The target is a RelE/ParE family plasmid stabilization system protein from Lactobacillaceae.

Target sequence: MTSEKYQIRFKGAAKQDITSLYNYLKQQFGSQVAHQKVNDLQDSISKLSNLSGLGRDASELSEVLTGYHYLHLTKNTVFYQILSNESRVEILRIYSNRMDVLEHLLSDFTDYDHNE

Starting nanobody (VHH), numbered sequentially along the chain: EVQLVESGGGLVQPGGSLRLSCAASGVLLSIFPVGWFRQAPGKGREFVATHRREDGGVRTNYADSVKGRFTISRDNAGNSVYLQMNSLRAEDTAVYYCLFTDNLNSDDPEEYDYWGQGTQVTVSS

Backbone model:
């Protein structure tokens, strides 16, 4: 394993988000569509291993989101953090673009400093 | 809660075959790297096989001791992982664990932190 790629780790909330997305898609469109859409999403997220800066700096949405990034995809917005010293991207949340993504980001990440 | 449950273990004679299965709940296992590790009595955890999606296909790795005899695979329609074990030997006797990592592109067996309960495989004449 070389240091040329970033590792991509799903945090607990993001694991739940993609599970919920799969279950929703399966219920609405069947297993085949659900698998395809989740695989497409994974493929898009996996591009961050070589291009961790592919998304946008979340501070452009609000100063309180400084230090985070987001990747705006066709149907979903992926919220993540780059840990450059560890060559790791951490996937924090996956939102549907049908929701008010900024409102949810502010609610999820700005109430209080957790652990600091 | 995430749970991994292994099945398919048992007693088999040398040269025989077994197929292990792993089922998951609480996580969509299909997108994460998965693997099989084993632990013989009094020994440390030993890597057996891993399987992950990668651009353009699938990446598998095997411990040298099982290459050509064991095959890791998945059920694409569900959260199931399999280990086909052929040409079994006495040294394959161990508890076999299904594991996954939430690190999508990990090739490091040490990053597989989510363990199942294990299933006993005993190869004995």
């Amino acid at each position: 394993m070389t240091s040329e790629k970033y590792q991509i780790r799903f945090k607990g909330a993001a694991k739940q988000d993609i599970t919920s997305l799969y279950n929703y898609l399966k219920q609405q469109f069947g297993s085949q569509v659900a698998h395809q859409k989740v695989n497409d999403l994974q493929d898009s997220i996996s591009k961050l291993s070589n291009l961790s800066g592919l998304g946008r700096d979340a501070s452009e949405l609000s100063e309180v989101l400084t230090g985070y990034h987001y990747l705006h995809l066709t149907k979903n917005t992926v919220f993540y953090q780059i840990l450059s010293n560890e060559s790791r991207v951490e996937i924090l949340r996956i939102y549907s673009n049908r929701m008010d993504v900024l409102e949810h980001l502010l609610s999820d990440f700005t109430d209080y400093d957790h652990n600091e | 809660e995430v749970q991994l449950v292994e099945s398919g273990g048992g007693l088999v004679q040398p040269g025989g075959s077994l197929r292990l299965s792993c089922a998951a709940s609480g996580v969509l296992l299909s997108i994460f790297p998965v693997g099989w590790f084993r632990q013989a009595p009094g020994k440390g955890r030993e890597f057996v096989a891993t399987h992950r999606r990668e651009d353009g296909g699938v990446r598998t790795n095997y411990a040298d001791s099982v290459k050509g005899r064991f095959t890791i695979s998945r059920d694409n329609a569900g959260n199931s992982v399999y280990l086909q074990m052929n040409s079994l030997r006495a040294e394959d006797t161990a508890v076999y664990y299904c594991l996954f990592t939430d690190n999508l592109n990990s090739d490091d067996p040490e990053e597989y932190d989510y363990w199942g309960q294990g299933t006993q495989v005993t190869v004995s004449s």

All structures and effects on binding described here were predicted by computer, and none was measured.

The first variant changed the binder's Asn103 to Asp. In CDR3, the asparagine lay against the target's Gln7 and hydrogen-bonded to it and to the backbone of Ile8. The swap was predicted to leave the stability of the complex about the same, so the starting design remained the template. Aspartate gave up the hydrogen bond to Gln7, kept the other contacts and formed a salt bridge with the target's Arg9. The exchange of one polar interaction for another probably came out even.

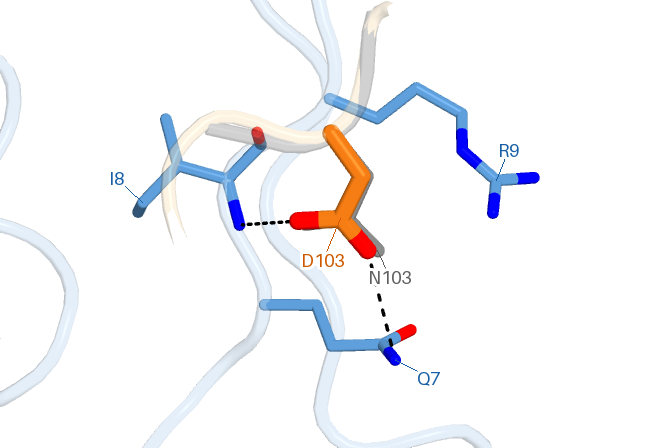
Asn103 to Asp beside the target's Gln7, Ile8 and Arg9, with the old side chain in gray, the new one in orange and target residues in blue. Dashes in these pictures mark polar contacts in a single prediction; the text follows the consensus of the predictions, so the two can differ.

The same Asn103, with its hydrogen bonds to the target strand, was next changed to Phe. This was predicted to stabilize the complex, and the variant became the template. The ring lost those hydrogen bonds but rested on the target's Gln7, Arg9 and Arg88. Long polar side chains have hydrocarbon stems, and covering them was apparently worth more here than bonding to the strand.

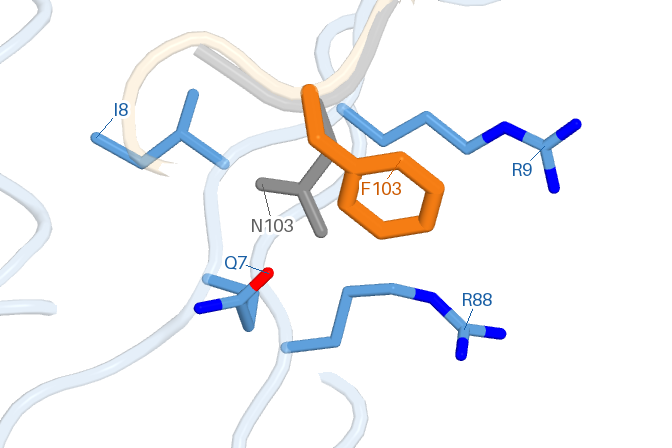
Asn103 to Phe, with the target's Gln7, Ile8, Arg9 and Arg88.

Ser30 to Asp in CDR1 was paired with Glu111 to Ala in CDR3. The serine only grazed the target's His35, as the glutamate did its Gln7. No appreciable change in stability was predicted, and neither swap was kept. Asp30 hydrogen-bonded to His35, Ala111 made no lasting contact, and the binder's Leu28 lost its packing against the target's Val38. Small gains and losses at the margins may have cancelled.

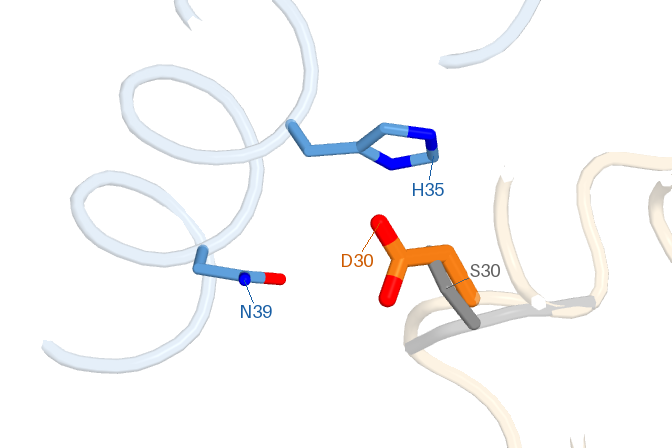
Ser30 to Asp, near the target's His35 and Asn39.

Leu104 to Ile altered a CDR3 residue that paired backbone to backbone with the target's Ile8 and packed against Ile8 and Phe10. The model predicted a more stable complex, and Ile104 joined Phe103 in the template. Isoleucine touched the same partners, while the binder's Asp102 stopped packing on the target's Lys15, so the contacts did not explain the gain. One possibility is that a β-branched side chain favors the extended backbone needed to pair with a strand.

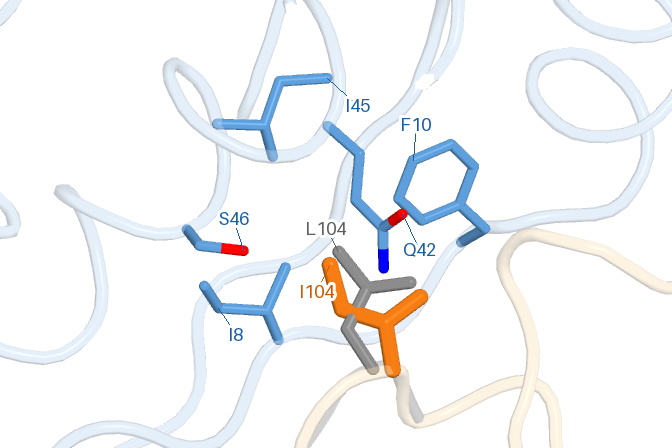
Leu104 to Ile, among the target's Ile8, Phe10, Gln42, Ile45 and Ser46.

Another variant combined Ile104 to Leu with Tyr114 to Met. The isoleucine sat on the target's Ile8 and Phe10, and the CDR3 tyrosine hydrogen-bonded to its Lys15. Together the swaps were predicted to destabilize the complex, and the template stood. Leucine kept the contacts at 104, but methionine found no steady partner. Elsewhere in the binder, Asp102 packed on Lys15 again and framework Asn76 ceased to pack on the target's His35. Since leucine had already fared worse than isoleucine, the reversal could account for the decline, leaving the value of the tyrosine uncertain.

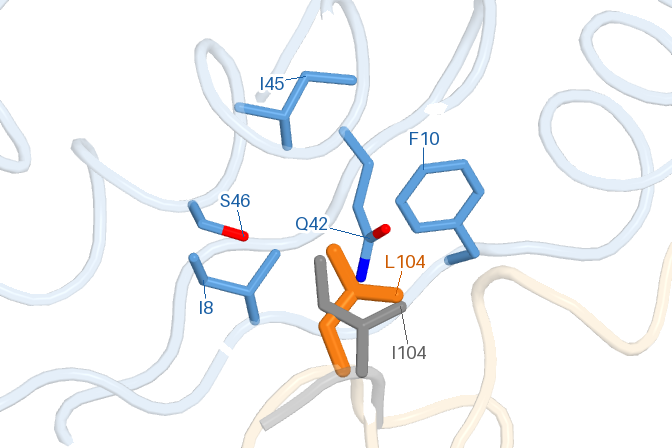
Ile104 to Leu, with the target's Ile8, Phe10, Gln42, Ile45 and Ser46.

Gly26 to Gln added a side chain in CDR1 where the binder just brushed the target's Gln16. The predicted effect was neutral, and glycine was retained. The glutamine made no persistent contact with the target, which suggests that this position lay too far toward the rim to contribute.

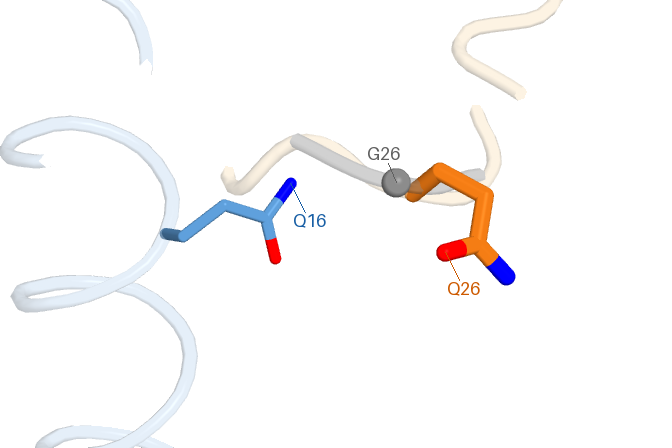
Gly26 to Gln, near the target's Gln16.

Phe103 to Ile was then tried together with Glu110 to Asn, both in CDR3. The phenylalanine covered the target's Gln7, Arg9 and Arg88, whereas the glutamate had no steady contact. This pair was predicted to stabilize the complex, and both swaps entered the template. Ile103 packed on Gln7 and Arg9 without reaching Arg88, and Asn110 stayed clear of the target. A second β-branched residue may have suited the strand pairing, or the loss of a charge may have affected the loop indirectly. Neither swap was tested alone, so the credit could not be divided.

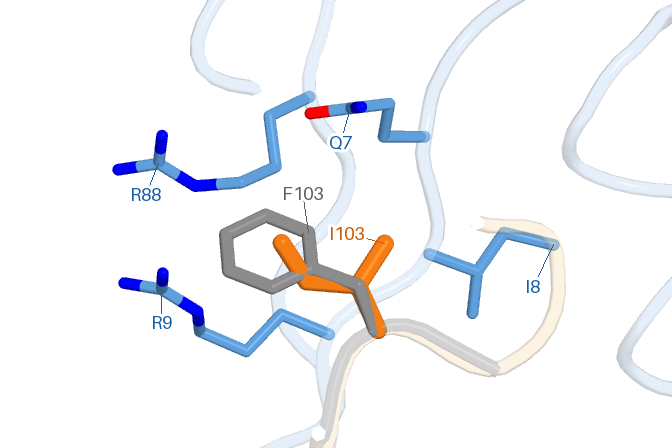
Phe103 to Ile, with the target's Gln7, Ile8, Arg9 and Arg88.

Asp102 to Val replaced a CDR3 residue that formed salt bridges with the target's Arg9 and Lys15, packed on Arg9 and paired with the backbone of Phe10. Strong destabilization was predicted, and the swap was dropped. The model could not place this variant on the target with confidence, so no new contacts could be read. Valine probably left the basic side chains without a countercharge and offered them no polar group in its place.

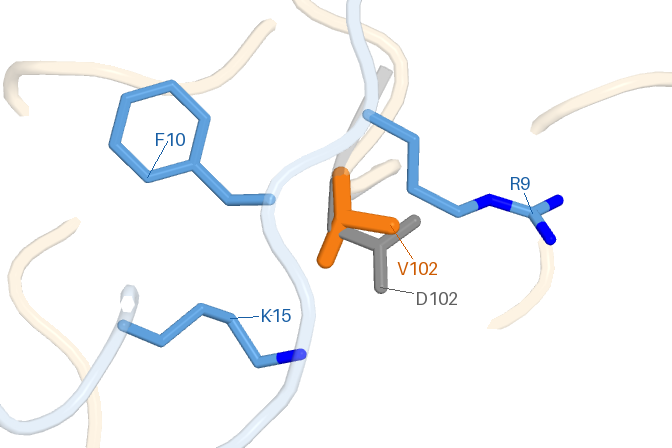
Asp102 to Val, laid onto the template's pose beside the target's Arg9, Phe10 and Lys15.

Arg53 to Gln and Asp102 to Ser were made in one variant. From CDR2, the arginine reached a target helix, packing on Asn39, hydrogen-bonding to Gln42 and forming a salt bridge with Asp43. The aspartate bridged the target's Arg9 and Lys15. The combination was predicted to destabilize the complex and was not carried forward. Gln53 only skimmed Asn39 and Gln42, while Ser102 kept the backbone pairing and added a hydrogen bond to the main chain of the target's Phe10. The loss of charge pairing was the likely cause, though each site's share was unresolved.

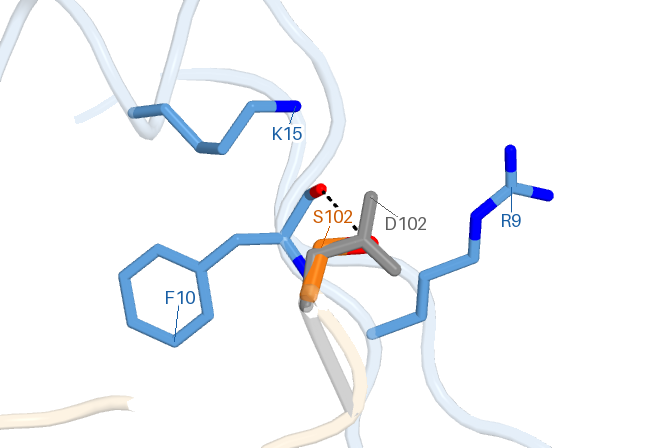
Asp102 to Ser, with the target's Arg9, Phe10 and Lys15.

Leu28 to Phe enlarged a CDR1 residue that lay on the target's Thr19 and Tyr22 and made a backbone hydrogen bond to Thr19. Predicted stability hardly moved, and leucine stayed. The ring preserved these contacts and extended to the target's Ile18 and Val38, although the binder's Asp102 no longer packed on Arg9 of the target. This helical patch seemed to accept either hydrophobic side chain without rewarding the extra bulk.

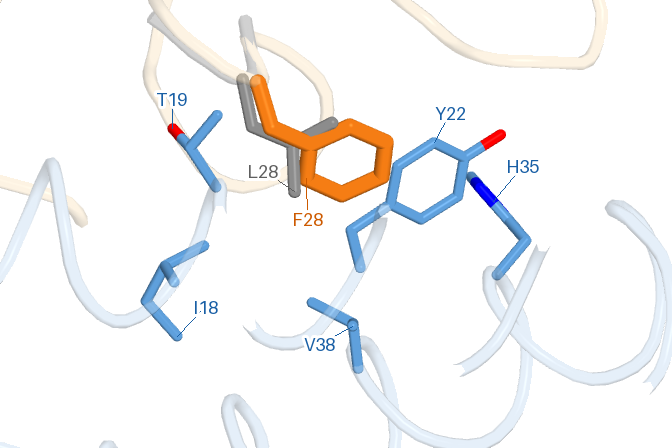
Leu28 to Phe, among the target's Ile18, Thr19, Tyr22, His35 and Val38.

Asp102 to Arg reversed the charge of the residue that bridged the target's Arg9 and Lys15. A less stable complex was predicted, and the template was unchanged. Arginine packed on Arg9, Phe10 and Lys15 and hydrogen-bonded to the Phe10 backbone, but it brought positive charge close to Arg9. The binder's Val27 gained contact with Lys15, its Tyr114 lost the hydrogen bond to that lysine, and its Asp55 was no longer near the target's Asp43. The added packing probably made up only part of the lost attraction, which might explain why the penalty was milder than with valine.

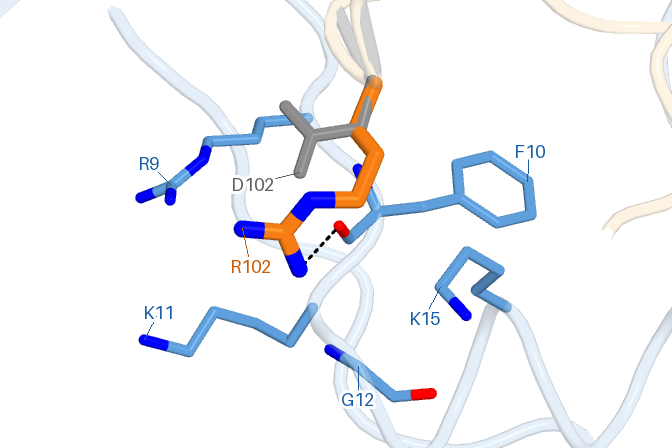
Asp102 to Arg, with the target's Arg9, Phe10, Lys11, Gly12 and Lys15.

Arg53 to Lys changed the CDR2 residue that engaged the target's Asn39, Gln42 and Asp43. The complex was predicted to be about as stable as before, and arginine remained in the template. Lysine kept the salt bridge to Asp43 and packed on Asn39 and Gln42, without the hydrogen bond to Gln42. A long, positively charged side chain thus appeared to be sufficient here.

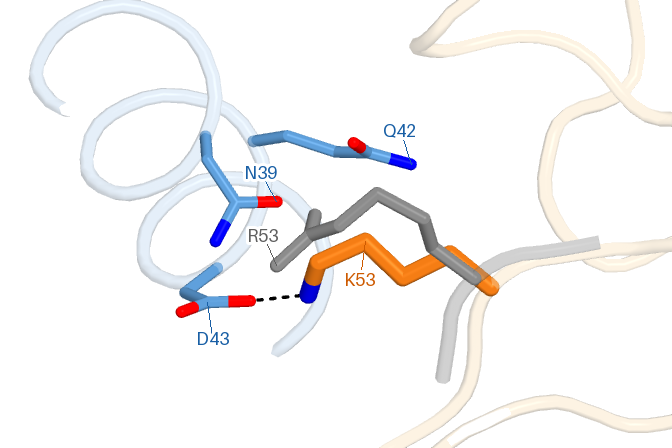
Arg53 to Lys, facing the target's Asn39, Gln42 and Asp43.

Asp102 to Glu came together with Ile103 to Asn. The aspartate paired with the target's Arg9 and Lys15, and the isoleucine lay across its Gln7 and Arg9. These swaps were predicted to destabilize the complex greatly, and both were discarded. Glutamate retained the salt bridges and backbone pairing, with its packing shifted from Arg9 to Lys15, while Asn103 touched only Arg9. Losing hydrophobic cover at 103 was consistent with the earlier variants, and the longer acid may also have fitted less well. The surviving contacts did not account for so large a drop.

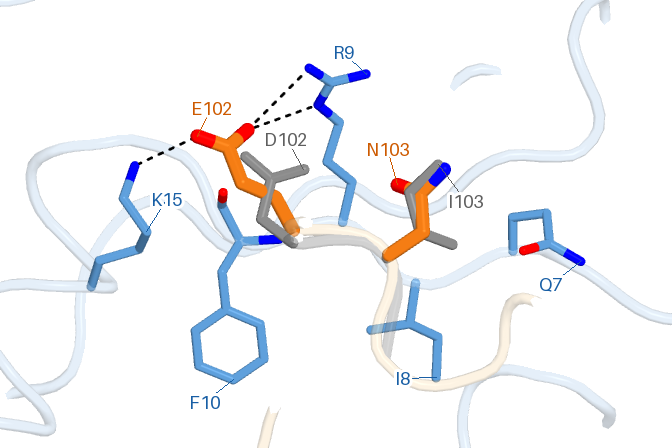
Asp102 to Glu and Ile103 to Asn, along the target's Gln7, Ile8, Arg9, Phe10 and Lys15.

Ile104 to Lys put a charged side chain where isoleucine packed on the target's Ile8 and Phe10. The prediction was a severe loss of stability, so isoleucine was kept. Lysine maintained the backbone pairing and packing, and it also reached the target's Gln42 and Ser46 with hydrogen bonds. However, the binder's Ile31 lost its backbone hydrogen bond to Gln42, and its Asp102 lost packing on the target's Arg9. Holding a charge beside a hydrophobic patch, with no acidic partner, probably cost more than the new bonds returned.

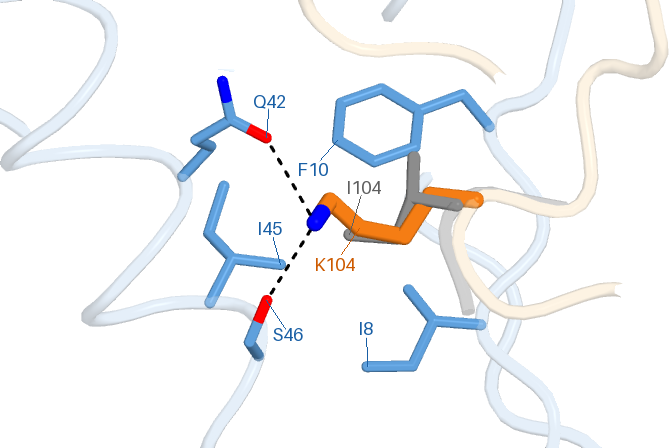
Ile104 to Lys, with the target's Ile8, Phe10, Gln42, Ile45 and Ser46.

Ile31 to Arg replaced a CDR1 residue that nestled against the target's Phe10, Ile18 and Gln42 and made a backbone hydrogen bond to Gln42. This was predicted to destabilize the complex and was not adopted. Arginine kept the contacts with Gln42 but abandoned Phe10 and Ile18, forming a salt bridge with the target's Asp43. The binder's Ser30 and Ile104 gained contacts with Gln42, while its Arg53 lost its hold on Asn39, Gln42 and Asp43. The new arginine seemed merely to take over an existing salt bridge, at the price of hydrophobic packing.

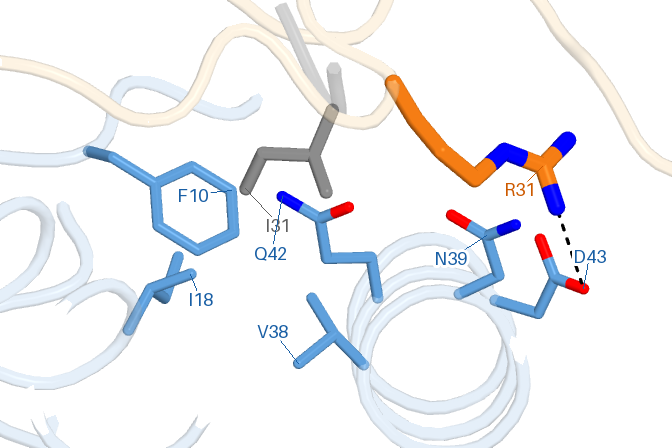
Ile31 to Arg, with the target's Phe10, Ile18, Val38, Asn39, Gln42 and Asp43.

The best design overall carried Asn103 to Ile, Leu104 to Ile and Glu110 to Asn. Its interface was modelled with confidence, and its complex was predicted to be far more stable than that of the starting nanobody.

Final sequence: EVQLVESGGGLVQPGGSLRLSCAASGVLLSIFPVGWFRQAPGKGREFVATHRREDGGVRTNYADSVKGRFTISRDNAGNSVYLQMNSLRAEDTAVYYCLFTDIINSDDPNEYDYWGQGTQVTVSS

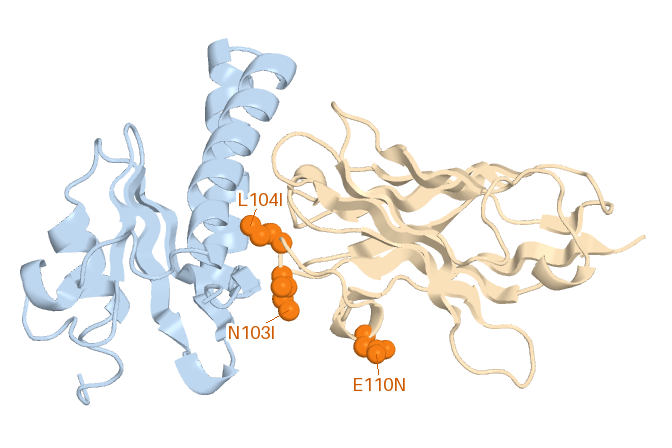
The final complex, with the target in pale blue, the binder in pale orange and the side chains that differ from the start as orange spheres.

The predictions favored a binder whose CDR3 ran along the target strand from Gln7 to Phe10, held by backbone hydrogen bonds from positions 102, 104 and 105. They favored aspartate at 102 between the target's Arg9 and Lys15, a hydrophobic residue at 103 over Gln7 and Arg9, and isoleucine at 104 against Ile8 and Phe10. In CDR1, the preferred designs kept isoleucine at 31 on the target's Phe10 and Ile18, the untested Phe32 on Phe10 and Lys15, and leucine or phenylalanine at 28 on Thr19 and Tyr22. In CDR2, either arginine or lysine at 53 served to meet the target's Asp43. Polar additions at the rim brought no predicted benefit. The changes to avoid, by these predictions, were removing or reversing the charge at 102 and placing a positive charge at the hydrophobic positions 31 or 104, even when it made new hydrogen bonds or salt bridges.